# Redesigning a nanobody against a MaoC-like protein

The target is a bacterial MaoC-like domain-containing protein.

Target sequence: MTQEDIRPECDRVGYSYKTRGRTISEADIIFHAGQTGDLFPAHLDAEAASKTPYGQRIAHGTLTLSIAMGLKFDTDLSKGLRISYGYDRVRYRKPVFIGDTISVDVEVTSCQMDPKREGVRRIVETMNVVNQRGETVMSADHVLIRWV

Starting nanobody, numbered sequentially along the chain: QVQLVESGGGLVQAGGSLRLSCAVSGRTSDIHAVGWFRQAPGKEREFVAGISAFNDKTYVADSAKGRFTISRDNAKNSVYLQMDSLKPEDTALYYCAAVEGMPLTLEIPEGEVDYWGQGTQVTVSS

Computed backbone of the complex, before any changes:
Amino acid sequence: MTQEDIRPECDRVGYSYKTRGRTISEADIIFHAGQTGDLFPAHLDAEAASKTPYGQRIAHGTLTLSIAMGLKFDTDLSKGLRISYGYDRVRYRKPVFIGDTISVDVEVTSCQMDPKREGVRRIVETMNVVNQRGETVMSADHVLIRWV
Amino acid sequence: QVQLVESGGGLVQAGGSLRLSCAVSGRTSDIHAVGWFRQAPGKEREFVAGISAFNDKTYVADSAKGRFTISRDNAKNSVYLQMDSLKPEDTALYYCAAVEGMPLTLEIPEGEVDYWGQGTQVTVSS
């Protein structure tokens, strides 16, 4: 039996899960802007934001990604040690407003041994960040690695 | 891929009304704004009106303010341009336009348009 044959179910293609939700607050946006230096008016200036197609301030796309990482981490303790290797194909699909609640729908779409490095498993978790209206606001592929 | 199909153009007397329709189909979930442009013979294409995909905010060019109204029917995935008090100067080929990404204005710059329709002719006779 190979390492692939005894791998955790959470590494197998087709495994899926949903995180709990988190409501995005004005404070979340202000702290993210202060920490990153991204002070763009669409996030911080309600008057300027009122003139955009969105009509109000919106979260940074990077804030949404960061919170999604935290929501996924909340489920990670039962999965053993896996290292976040990167994110591919990150797309900000819809605005995230102050007061929106987001959660993450996740499915394992790839699980392969690294062809050049023995004992390294590469897992791709395709993630959709979903708001309280059932809309996908962001999508990405989360690439994780595990030493086996 | 997004497809835009205009309809409702035609010949109308000055002072009359027309309603243009734009059916939006395909992968529409990433569309943030829809608008109308027009091109009169011998002139550059110009913005007419825009509408948000997220709320009821609209913007109408000064040349059409008070006469044209843009609206949306989400159930039919359609955007409408109601044109009232038509003038011979409104004679043009009218295009539906859609914008993806993160537009910051409803007065859509032509260069930010991601998808164009084929156009529908409006002719206003005096």
């Amino acid at each position: 039996m190979t390492q692939e044959d005894i791998r955790p179910e959470c590494d197998r293609v087709g495994y899926s899960y949903k995180t709990r939700g988190r409501t995005i607050s004005e404070a979340d946006i202000i702290f993210h802007a202060g920490q990153t230096g991204d002070l763009f008016p669409a996030h911080l200036d309600a008057e300027a934001a009122s003139k955009t197609p969105y009509g109000q301030r919106i979260a940074h796309g990077t804030l949404t990604l960061s919170i999604a990482m935290g929501l996924k981490f909340d489920t990670d303790l039962s999965k053993g040690l896996r290292i976040s290797y990167g994110y591919d194909r990150v797309r900000y699909r819809k605005p995230v407003f102050i007061g929106d609640t987001i959660s993450v729908d996740v499915e394992v779409t790839s699980c392969q041994m690294d062809p050049k490095r023995e004992g390294v498993r590469r897992i791709v978790e395709t993630m959709n960040v979903v708001n309280q209206r059932g809309e996908t606001v962001m999508s990405a592929d989360h690439v994780l690695i595990r030493w086996v | 891929q997004v497809q835009l199909v205009e309809s409702g153009g035609g010949l109308v007397q000055a002072g009359g009304s027309l309603r243009l329709s734009c059916a939006v189909s395909g992968r529409t979930s990433d569309i943030h704004a829809v608008g109308w442009f027009r091109q009169a013979p011998g002139k550059e294409r110009e913005f007419v009106a825009g509408i948000s995909a997220f709320n009821d905010k609209t913007y109408v060019a000064d040349s059409a303010k008070g006469r044209f109204t843009i609206s949306r029917d989400n159930a039919k995935n359609s955007v409408y341009l109601q044109m009232d008090s038509l003038k011979p100067e409104d004679t043009a080929l009218y295009y539906c336009a859609a914008v993806e990404g993160m537009p910051l204005t409803l007065e859509i710059p032509e260069g930010e348009v991601d998808y164009w329709g084929q156009g529908t002719q409006v002719t206003v006779s005096s």

All structures and outcomes here are computed rather than measured, with each effect judged by comparing predicted interfaces.

## H32Q and F54Y

What happens with glutamine at 32 in the nanobody's CDR1 loop and tyrosine at 54 in CDR2?

The variant is predicted to bind worse, so the starting sequence remains the working design. Glutamine keeps histidine's hydrogen bond to the backbone of target R93 but loses the packing and hydrogen bond with target Y54. Binder D30 also loses its salt bridge to target R93. These losses may outweigh the new tyrosine's reach to target F97.

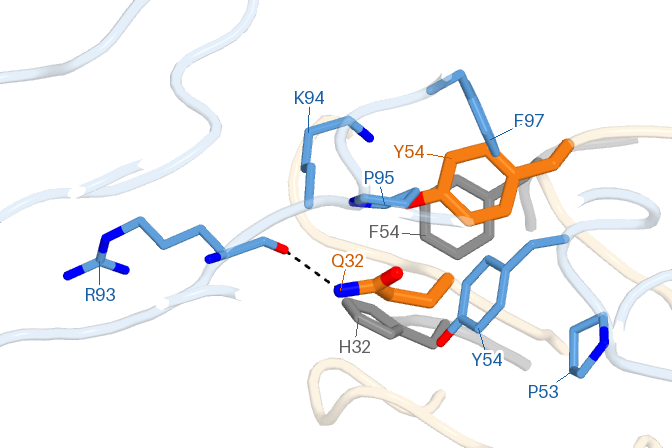
F54Y and H32Q near target Y54, R93 and P95, with old side chains gray, new ones orange and target residues blue. These views use one predicted model apiece and draw its polar contacts as dashes; the discussion ignores those that don't recur across predictions.

## F54Y and K57N

What if that tyrosine comes with asparagine at 57, also in CDR2?

This is a better predicted binder and becomes the working design. Lysine lay against target G55 and hydrogen-bonded to the backbone of target S50; the shorter asparagine bonds to the backbone of both S50 and T52. The tyrosine preserves phenylalanine's contacts with target Y54 and P95.

Elsewhere, binder M102 reaches target Y92 and K94, and binder R27 is no longer near the like charge of target R93, although binder H32 loses its hydrogen bond to target Y54. Neither replacement can be credited alone.

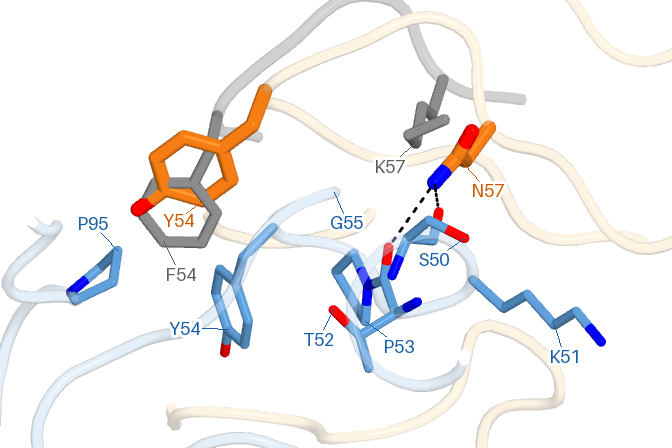
F54Y and K57N with target S50, T52, Y54 and P95.

## N55S and G111E

How does serine at 55 in CDR2 fare alongside glutamate at 111 in CDR3?

The pair makes a poorer predicted binder and is dropped. Asparagine hydrogen-bonds to the backbone of target P53 and Y54, whereas the shorter serine reaches only P53. Position 111 makes no lasting contact either way. The lost bond might contribute, but this pairing cannot establish that.

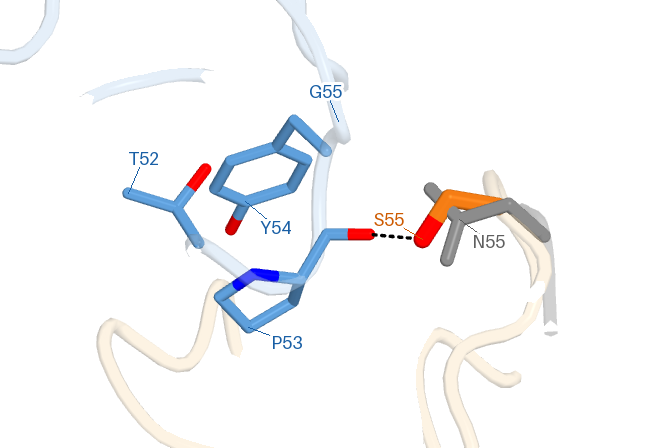
N55S beside target P53 and Y54.

## I31L and A33L

Do leucines at 31 and 33 in CDR1 make a difference?

Predicted binding is about the same, and the working design stands. Position 31 stays out of contact. Leucine 33 only grazes target P53, which alanine did not engage, while binder M102 loses its contact with target Y54.

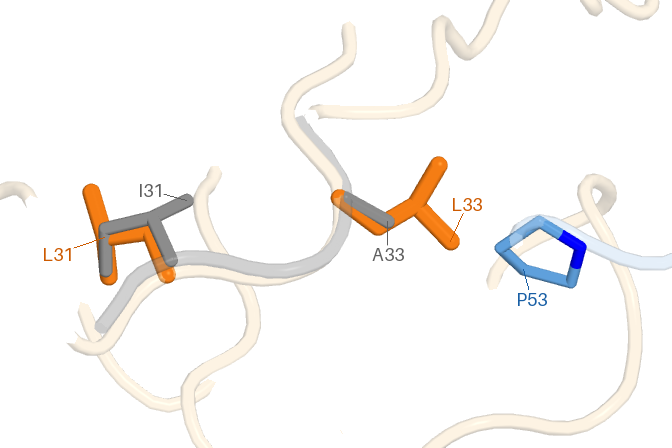
A33L and I31L with target P53.

## T28I, A33L, P103L and G111E

Suppose A33L returns with T28I in CDR1, plus P103L and G111E in CDR3: what follows?

The variant is predicted to bind better, and all four replacements carry forward. Leucine 33 now rests against target P53, a nonpolar match for the proline ring. Leucine 103 gives up proline's contact with that ring but retains the backbone hydrogen bond to target Y54.

Neighbouring binder L104 gains contacts with target A42 and Y54, perhaps because removing proline lets the loop settle differently. Positions 28 and 111 make no steady contact, and the individual contributions remain unresolved.

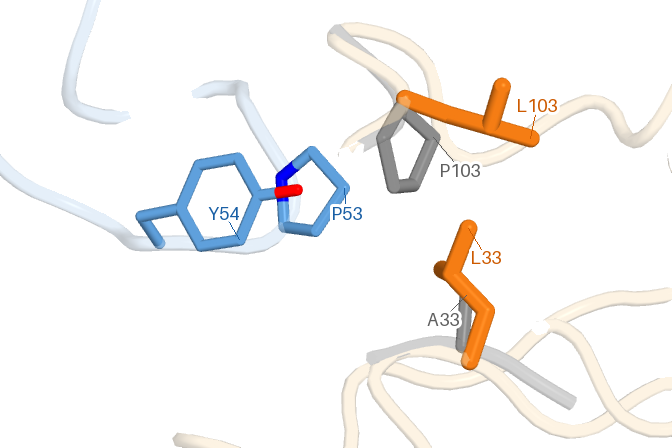
P103L and A33L around target P53 and Y54.

## S29D, M102A, L103Q and L104V

What comes of aspartate at 29 in CDR1 and three consecutive replacements in CDR3?

The result is a far poorer predicted binder and is discarded. Methionine 102 stretched across target Y54 and Y92 through P95; alanine merely brushes Y54. Valine 104 holds target F40 but loses A42 and Y54. Positions 29 and 103 keep their backbone hydrogen bonds, which need no particular side chain. Lost nonpolar contact is the likely cost, despite a restored salt bridge from binder D30 to target R93.

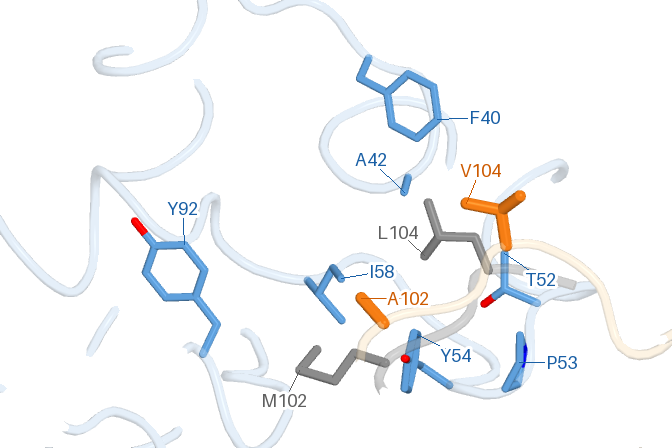
L104V and M102A with target F40, A42, Y54 and Y92.

## N55S and E100D

How does N55S behave when paired with a shorter acid at 100 in CDR3?

The variant is predicted to bind about equally well, and neither replacement is kept. Serine again loses the bond to the backbone of target Y54, while binder Y54 gains contact with target F97. Neither acid at 100 engages the target. That backbone bond appears dispensable here.

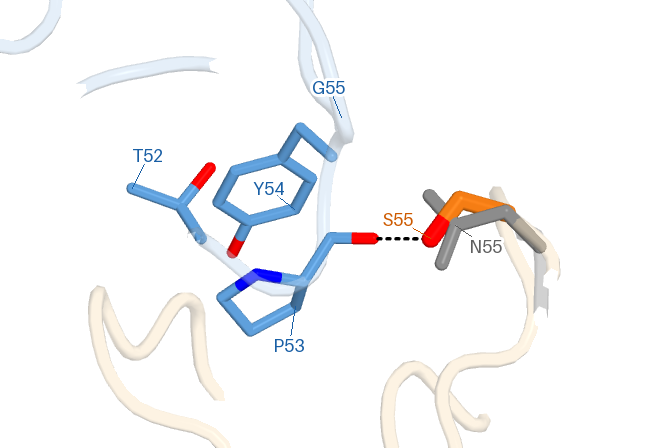
N55S next to target T52 through G55.

## N55K and G101P

What about lysine at 55, with proline at 101 in CDR3?

This variant is predicted to bind far worse and is set aside. Lysine leans on target G55 but makes none of asparagine's backbone hydrogen bonds. Proline loses glycine's faint contact with target Y54, and binder H32 parts from target K94. Either the missing bonds or proline's restriction of the loop could be responsible.

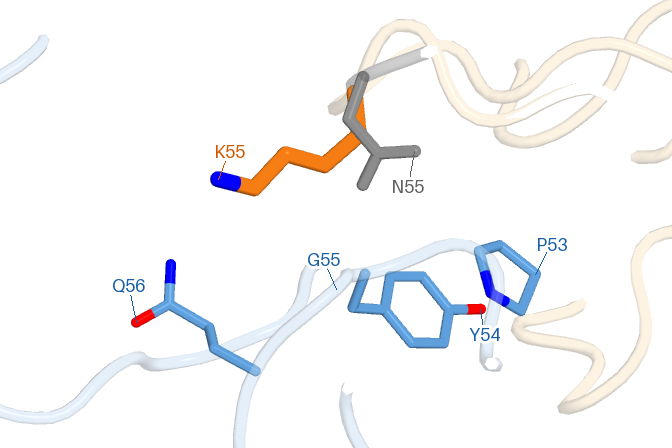
N55K near target P53, Y54 and G55.

## I31L and E100D

What do the conservative replacements at 31 and 100 do together?

They leave predicted binding essentially unchanged and are not adopted. Neither position has a steady target contact before or after, which fits the outcome.

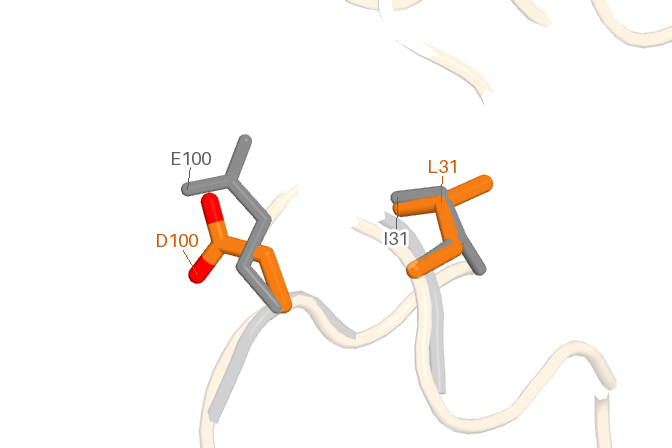
I31L and E100D, with no target residue near enough to draw.

## L33M and S52Y

How does the design respond to methionine at 33 in CDR1 and tyrosine at 52 in CDR2?

It becomes a far poorer predicted binder, so both are dropped. In the working design, both positions touch target P53, and serine also hydrogen-bonds to its backbone. Tyrosine may be too bulky there, but the variant cannot be placed reliably, so its contacts are unknown.

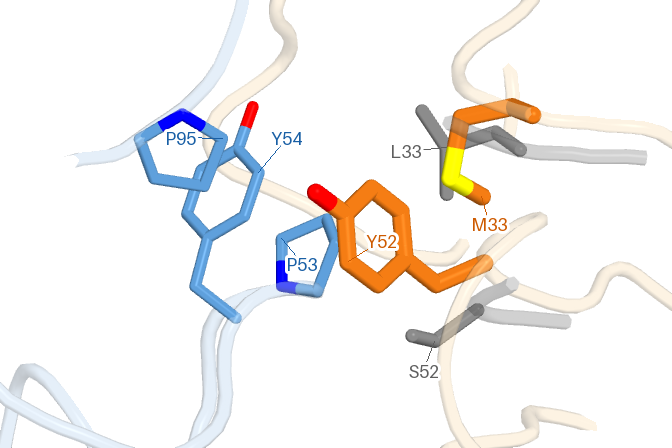
S52Y and L33M with target P53, Y54 and P95.

## L33K and S52R

And if those positions take lysine and arginine?

Predicted binding is again far worse, and the working design stays. No dependable arrangement emerges. Long, charged side chains plausibly suit the ring of target P53 poorly. Both variants at 52 enlarge the serine, though both also change 33, so the cause is not isolated.

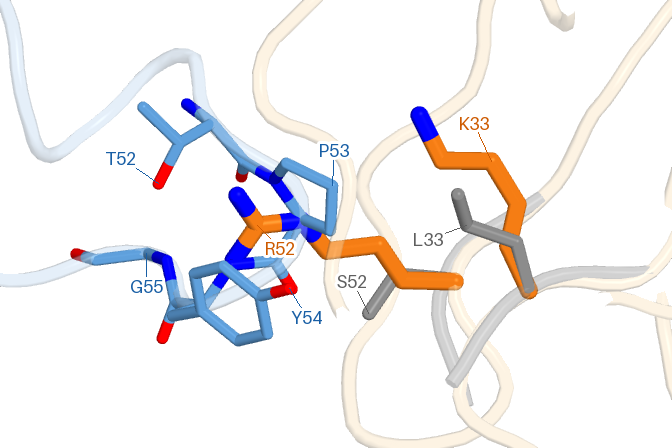
S52R and L33K laid onto the earlier design's pose, near target P53 and Y54.

## D30F, L33Y, L103W and L104S

What is the effect of aromatics at 30 and 33 in CDR1 and 103 in CDR3, with serine at 104?

The combination is predicted to bind far worse and is not kept. Its position on the target is uncertain. Binder D30 only skimmed target K94, so likelier causes include crowding near target P53 and Y54, or losing the leucine that covered target F40 and A42.

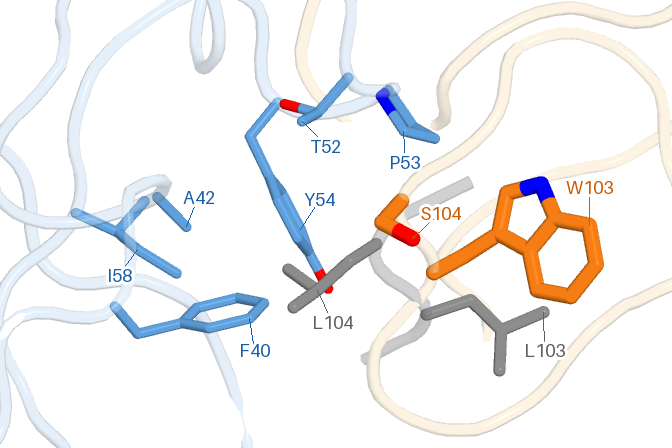
L104S and L103W with target F40, A42, P53 and Y54.

## S29D, H32R, L104I and L106F

Where do new charges in CDR1 and reshaped nonpolar side chains in CDR3 lead?

They give a far poorer predicted binder, leaving the working design in place. Arginine 32 keeps the bond to the backbone of target R93 but brings positive charge beside target K94. Position 29 loses its backbone bond to that lysine, and binder M102 loses contact with it too. Isoleucine 104 no longer touches target Y54, while phenylalanine 106 adds target T52 to its P53 contact. Repulsion and lost packing may both contribute.

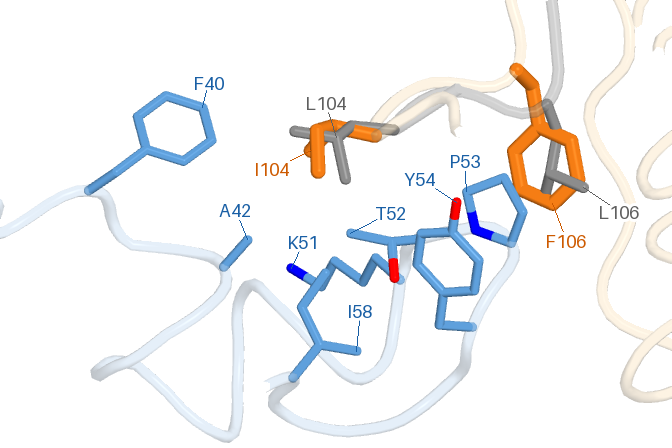
L104I and L106F with target F40, A42, T52 and P53.

## N55M and M102E

What happens with methionine at 55 in CDR2 and glutamate at 102 in CDR3?

The variant is predicted to bind far worse and is dropped. It has no reliable placement, so any explanation rests on the old contacts. Methionine cannot reproduce asparagine's hydrogen bonds, and glutamate would put a charge where a nonpolar chain lay among target Y54, Y92 and P95.

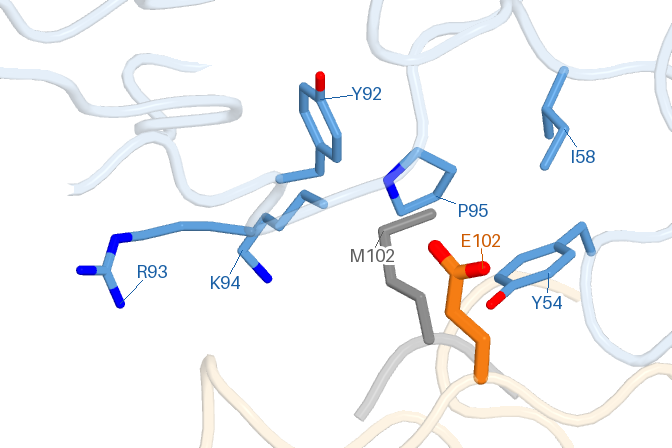
M102E with target Y54 and Y92 through P95.

## A53M and N55S

What if N55S is joined by methionine at nearby 53 in CDR2?

This is a better predicted binder, and both replacements are kept. Serine again bonds only to the backbone of target P53. Binder H32 regains its packing and hydrogen bond with target Y54, and binder Y54 reaches target F97. Since N55S brought no gain in its other pairings, A53M may help indirectly, but position 53 has no steady target contact before or after to explain it.

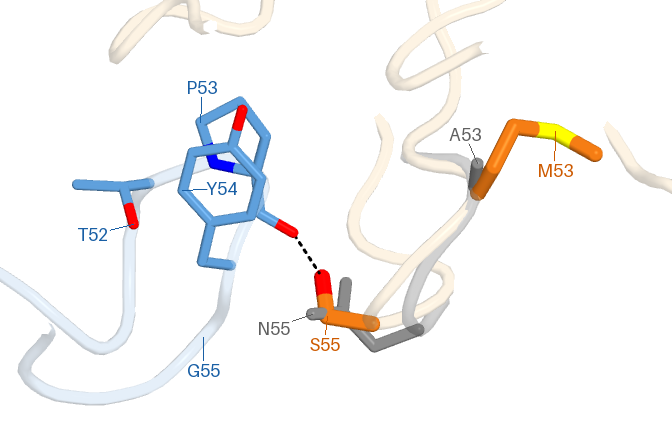
N55S and A53M near target P53 and Y54.

## What this target wants from a binder

The best design overall carries T28I, A33L, A53M, F54Y, N55S, K57N, P103L and G111E. It is predicted to bind far better than the start, with a confidently modelled interface.

Final sequence: QVQLVESGGGLVQAGGSLRLSCAVSGRISDIHLVGWFRQAPGKEREFVAGISMYSDNTYVADSAKGRFTISRDNAKNSVYLQMDSLKPEDTALYYCAAVEGMLLTLEIPEEEVDYWGQGTQVTVSS

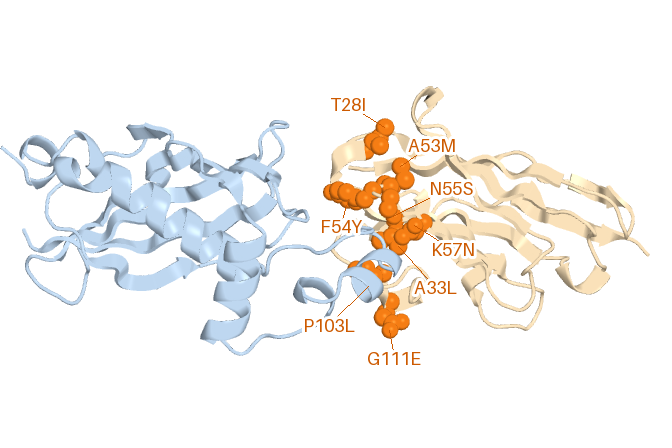
The final complex, with the target pale blue, the binder pale orange and side chains that differ from the start as orange spheres.

The predictions favor nonpolar coverage of the target's loops: methionine at binder 102 across target Y54 and Y92 through P95, leucine at 104 against target F40 and Y54, leucines at 33 and 106 around target P53, and an aromatic at 54 beside target P95.

They also favor compact polar side chains that hydrogen-bond to the target's backbone: histidine at binder 32, serine at 52, serine or asparagine at 55, and asparagine at 57. Binder positions 29 and 103 bond through their own backbones.

They disfavor bulk at binder 52, long side chains at 55, smaller or polar replacements at 102 and 104, and positive charge beside target K94. Because the replacements always came in groups, these individual preferences remain inferences.